Target, a Rieske domain-containing protein from unclassified Acidobacteriota: MTSKYNIGPYLRMPGGRVTDKWVRVASLSELPSEGIGHAVKAEGLDIALFRWNDRVYAIEDLCPHLGFPLSEGVMQMGEVICSWHGWHVRLEDGTCRRERERAKVWECEVREGDVFVRI

Starting design, a 69-residue minibinder: LLAFQRYFLRASPAEKERLAERMRIYLRRKGWELTPEFEEALRVLLRIETVEDVEEFRRMTHEWIRRQQ

Predicted starting complex, target first:
Amino acid sequence: MTSKYNIGPYLRMPGGRVTDKWVRVASLSELPSEGIGHAVKAEGLDIALFRWNDRVYAIEDLCPHLGFPLSEGVMQMGEVICSWHGWHVRLEDGTCRRERERAKVWECEVREGDVFVRI
Amino acid sequence: LLAFQRYFLRASPAEKERLAERMRIYLRRKGWELTPEFEEALRVLLRIETVEDVEEFRRMTHEWIRRQQ
Repeated sequence: MTSKYNIGPYLRMPGGRVTDKWVRVASLSELPSEGIGHAVKAEGLDIALFRWNDRVYAIEDLCPHLGFPLSEGVMQMGEVICSWHGWHVRLEDGTCRRERERAKVWECEVREGDVFVRI
Repeated sequence: LLAFQRYFLRASPAEKERLAERMRIYLRRKGWELTPEFEEALRVLLRIETVEDVEEFRRMTHEWIRRQQ
């Protein structure tokens, strides 16, 4: 019973839902140029989408530092650099350089021209 | 202009209020107390008009976070 709750190094925002299902969050055509963030809301969650190297990444649109929107950040080498204090957050797993905080990342797929996120 | 300066200078009043609320939610999630000093920083955020205002907001939040650690 106790082992089904594996709480990682990050916390979910109040009011967000966790449904463990694939949710359509955007059309691929809505996403801006590669490396530019796109903010969406899905299931009460704030999610930043990024195109990079023929993949789409879904990461919490909240910098683990002070909550600045990561969708406003700049991508470099598979990381988003938060524009406010320059935290580097890896898109693959949400880890931050030299910091213990981690951003939530979701599984993300493109299906028939649409972006789906496993929430 | 740096990206965060541009963001804060162009942000609408509604966007600034949205950011303030997100910061409150995030900090409560981390278990930190929302002090009067933090609320003063949010008042500065809501009244940003110049780069100097953005830098003041940034300094205030940096100092506040330092005290939490």

The site consists mostly of target loops. The binder's first helix meets target Phe68 and Trp84, its second lies along Glu60 to Leu66, and its fourth covers Leu66, Trp84 and His85. All structures and effects on binding here are computed, not measured. Each mutant is made from, and compared with, the best design so far, called the incumbent.

## Arg22Lys

Does Arg22Lys leave predicted binding unchanged? Yes, roughly, so the incumbent stays. In helix 2, arginine hydrogen-bonds to the backbone of target Asp61, whereas lysine forms a salt bridge with Asp46. One polar contact seems to make up for the other.

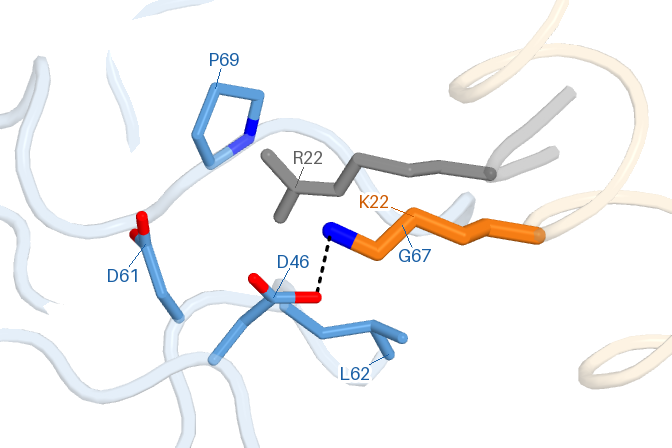
Arg22Lys near target Asp46 and Asp61, with the old side chain gray, the new one orange and target residues blue. Throughout, dashed lines are the polar contacts of just the one model drawn; the text follows the consensus of the predictions, so the two can differ.

## Thr61Trp

Is Thr61Trp predicted to improve on the incumbent? No, it is a step backward. The helix 4 threonine rests against target Trp84. Tryptophan may be too bulky there, but the mutant cannot be placed reliably enough to tell.

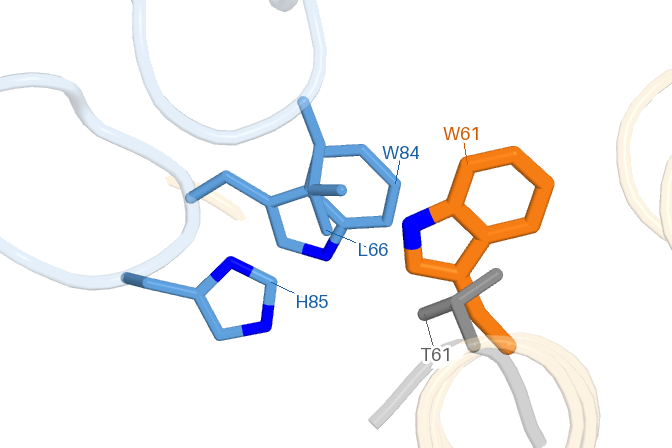
Thr61Trp beside target Leu66, Trp84 and His85.

## Arg18Ala

Is Arg18Ala expected to keep, gain or lose binding? It is likely to keep it, and the incumbent stands. Neither residue at this helix 2 position touches the target consistently. Binder Lys30 gains a hydrogen bond to the backbone of target His65, without evident benefit.

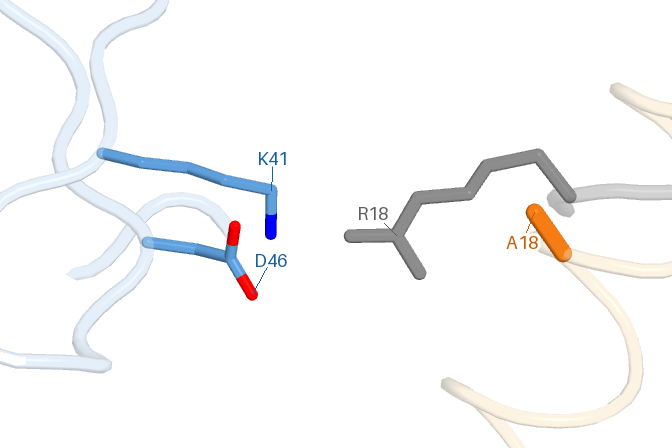
Arg18Ala with target Lys41 and Asp46.

## Phe8Leu

What does Phe8Leu do to modelled affinity? It reduces it. The helix 1 phenylalanine sits against target Phe68 and Trp84. Losing that aromatic packing may matter, though the mutant's placement is too uncertain to show what leucine does.

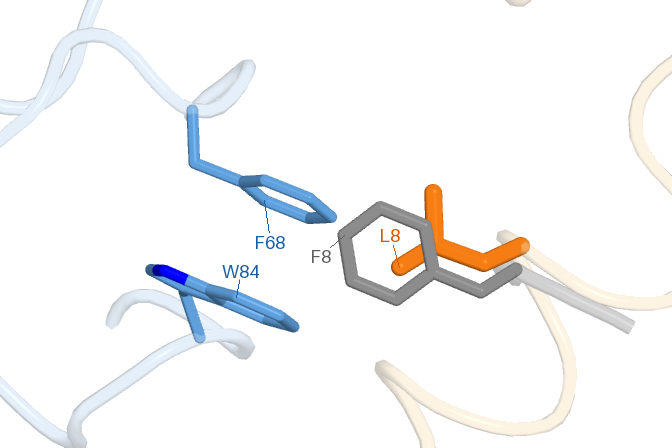
Phe8Leu beside target Phe68 and Trp84.

## Phe8Ile/Arg58Glu

What consequence does Phe8Ile/Arg58Glu have for predicted binding? Essentially none, and neither change is kept. Binder Ile8 makes no stable contact. In helix 4, Glu58 still leans on target Trp84 but lacks arginine's hydrogen bond to that residue's backbone and its contact with His85. New contacts, including binder Leu19 against target Phe68, may compensate.

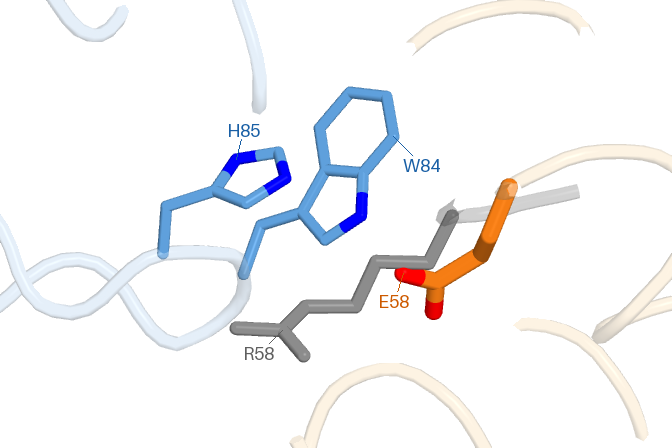
Arg58Glu beside target Trp84 and His85.

## Leu27Phe

Is Leu27Phe expected to enhance or reduce affinity? It is expected to reduce it. The helix 2 leucine only grazes target Leu66, and the mutant has no dependable bound arrangement, so contacts do not explain the loss.

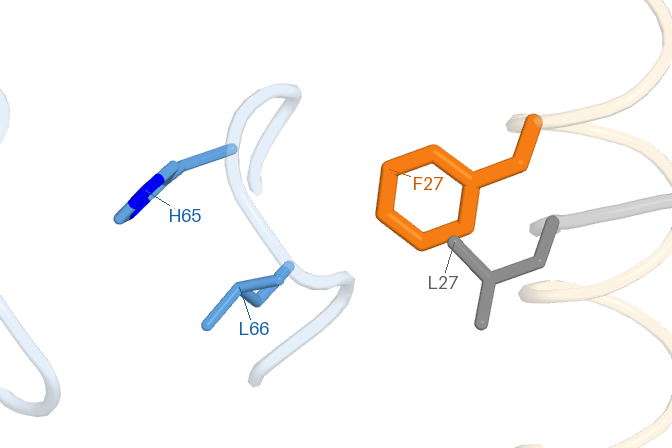
Leu27Phe near target His65 and Leu66.

## Thr61Tyr

Does Thr61Tyr leave computed binding unchanged? No, it goes down. As with tryptophan, the mutant's position on the target is uncertain. Both results suggest that threonine's place against target Trp84 has little room for a ring.

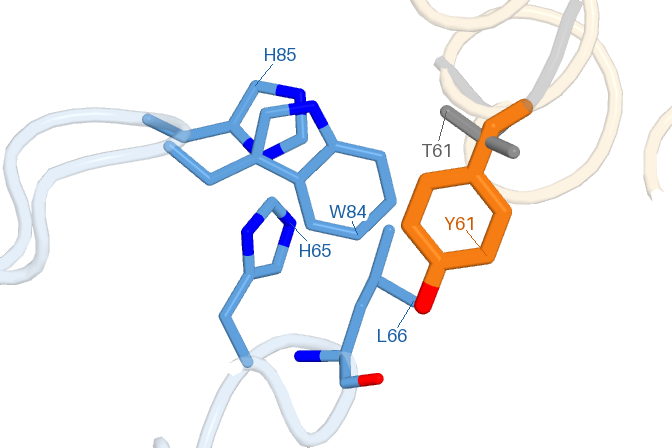
Thr61Tyr laid onto the incumbent's pose, with target Leu66, Trp84 and His85.

## Arg22Lys/Tyr26Trp

Is Arg22Lys/Tyr26Trp predicted to be an improvement? No, it is roughly equal, and the starting design remains the incumbent. In helix 2, tryptophan reproduces tyrosine's packing against target Leu62, Pro64, His65 and Leu66, along with its hydrogen bond to the Pro64 backbone. Binder Lys22 touches target Asp46 in place of arginine's bond to Asp61.

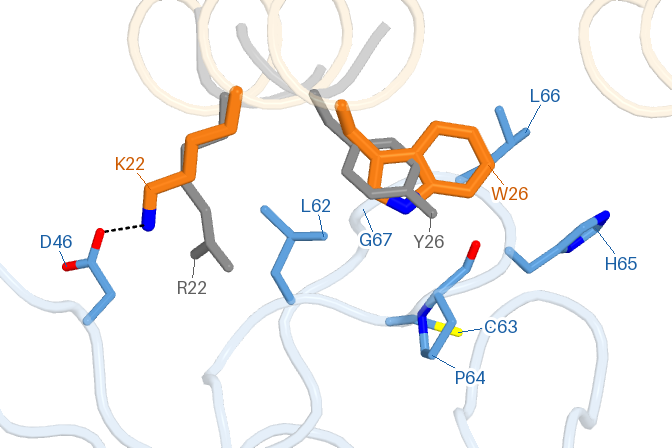
Arg22Lys/Tyr26Trp with target Asp46 and Leu62 through Gly67.

## Ile65Tyr

Should Ile65Tyr be expected to keep, gain or lose binding? It is likely to gain a great deal, and becomes the incumbent. The helix 4 isoleucine reaches only target Leu66. Tyrosine also meets His65 and Trp87 and hydrogen-bonds to Glu101, so a longer aromatic side chain with a polar tip appears to suit this mixed surface. Binder Lys30 adds a hydrogen bond to the backbone of target Pro64.

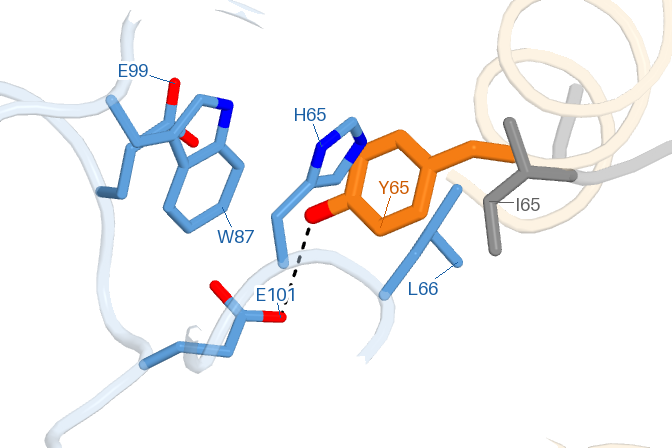
Ile65Tyr among target His65, Leu66, Trp87 and Glu101.

## Tyr26Met

What does Tyr26Met do to predicted affinity? It raises it sharply, and the change is carried forward. Methionine gives up the hydrogen bond to target Pro64, keeps the packing against Leu62, Pro64 and Leu66, and adds Gly67. Its flexible, nonpolar chain may let the helices settle better: binder Leu19 now meets target Phe68 and binder Thr61 meets target Leu66, although binder Arg22 loses its bond to target Asp61.

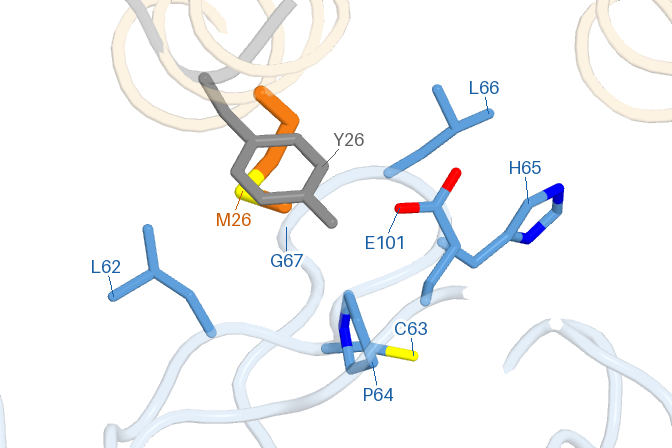
Tyr26Met beside target Leu62, Pro64, Leu66 and Gly67.

## Arg22Leu/Tyr65Leu

How does Arg22Leu/Tyr65Leu affect modelled binding? It becomes much weaker. Binder Leu22 still touches target Leu62 but cannot form arginine's salt bridge with Asp46. Binder Leu65 keeps target His65 and Leu66 but misses Trp87, and binder Arg58 lets go of target Trp84. The loss cannot be assigned to either change alone.

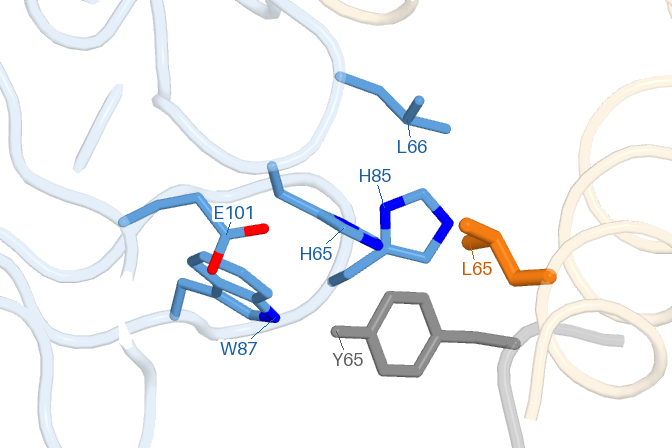
Tyr65Leu with target His65, Leu66 and Trp87.

## Arg22Lys/His62Asp

Is Arg22Lys/His62Asp expected to be affinity-enhancing or affinity-reducing? It is expected to be enhancing, and both changes join the incumbent. Binder Lys22 shifts the salt bridge from target Asp46 to Asp61, also bonding to the Asp61 backbone. In helix 4, Asp62 hydrogen-bonds to target His85, which histidine only brushed. Arg22Lys alone was neutral, which hints at a role for aspartate, but that was in a different background.

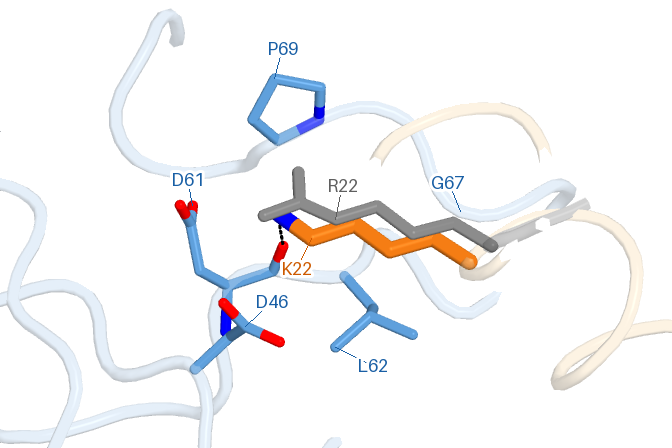
Arg22Lys among target Asp46, Asp61, Leu62 and Gly67.

## Arg29Leu

Does Arg29Leu leave predicted binding as it is? No, it falls steeply. This helix 2 position trades a salt bridge with target Glu60 for nonpolar contact with Leu11, while binder Lys22 switches its salt bridge from target Asp61 to Asp46. Charge pairing along this acidic stretch seems worth more than the new packing.

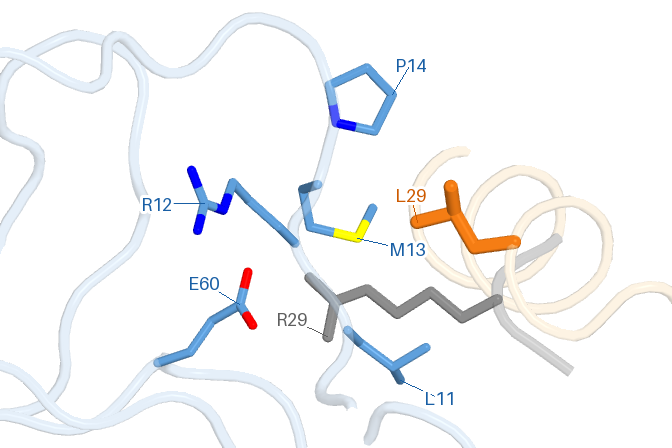
Arg29Leu near target Leu11 and Glu60.

## Phe4Tyr

Is Phe4Tyr predicted to outdo the incumbent? No, they are about level, and phenylalanine stays. Either ring in helix 1 lies against target Trp84, and tyrosine's extra contact with Phe68 brings no clear advantage.

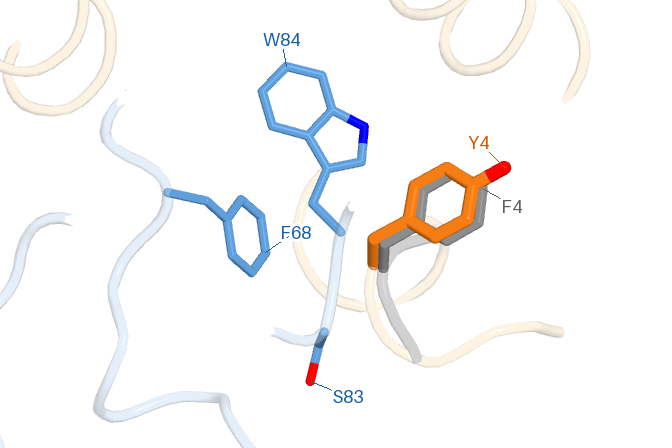
Phe4Tyr beside target Phe68, Ser83 and Trp84.

## Arg58Leu

Is Arg58Leu expected to keep, gain or lose binding? It is likely to lose some. Leucine touches target Trp84 without arginine's hydrogen bond to its backbone, and binder Asp62 loses its bond to target His85. Glutamate was tolerated here in a double mutant lacking Asp62, so arginine may matter partly by supporting that neighbor.

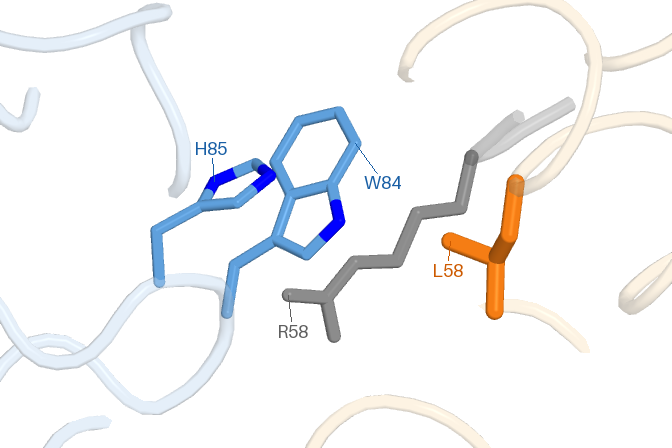
Arg58Leu with target Trp84 and His85.

## Asp62Ser

What does Asp62Ser do to computed affinity? It lowers it. Serine still hydrogen-bonds to target His85, but a charged carboxylate may be the better partner. Binder Met23 and Ile25 also lose touch with target Leu66 and Leu62, respectively.

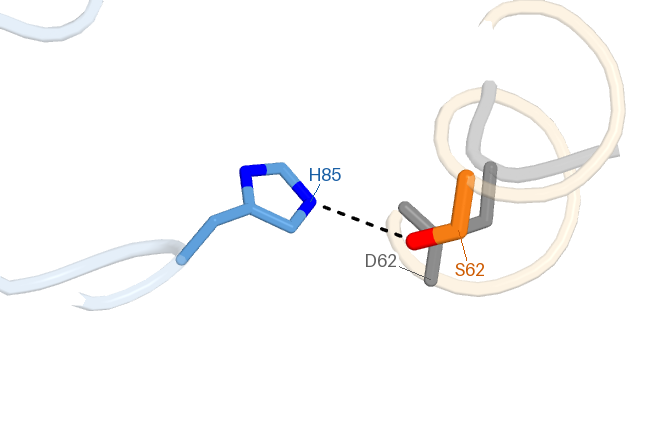
Asp62Ser beside target His85.

## The design and the site

The best design overall carries Arg22Lys/Tyr26Met/His62Asp/Ile65Tyr and is predicted to bind far better than the start, with a confidently modelled interface.

Its sequence: LLAFQRYFLRASPAEKERLAEKMRIMLRRKGWELTPEFEEALRVLLRIETVEDVEEFRRMTDEWYRRQQ

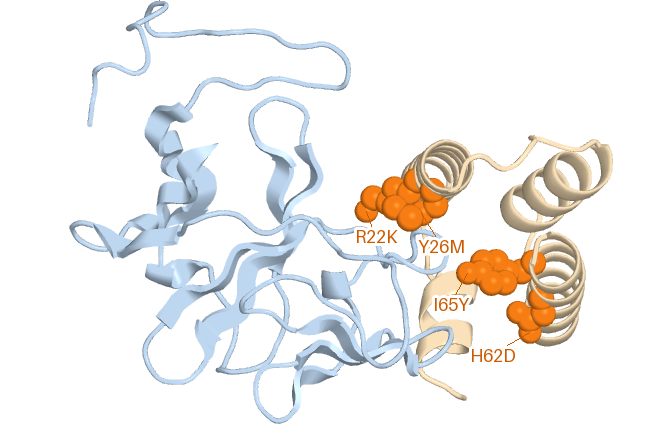
The final complex, with the target pale blue, the binder pale orange and side chains that differ from the start as orange spheres.

The predictions favor a binder that grips the target's Leu62 to Leu66 loop with flexible, nonpolar methionine at position 26 and tyrosine at 65. That tyrosine's contacts with target His65 and Leu66 persist in the final model, while those with Trp87 and Glu101 do not. Binder Phe4, Tyr7, Phe8, Met23 and Phe57 cover the aromatic patch formed by target Phe68 and Trp84.

Around this core, the predictions favor matched polar partners: arginine at 29 for target Glu60, a positive side chain at 22 for Asp46 or Asp61, arginine at 58 for the Trp84 backbone, and aspartate at 62 for His85. They disfavor large rings at binder positions 27 and 61, serine at 62, and leucine at 8, 29 or 58, or at 22 and 65 together.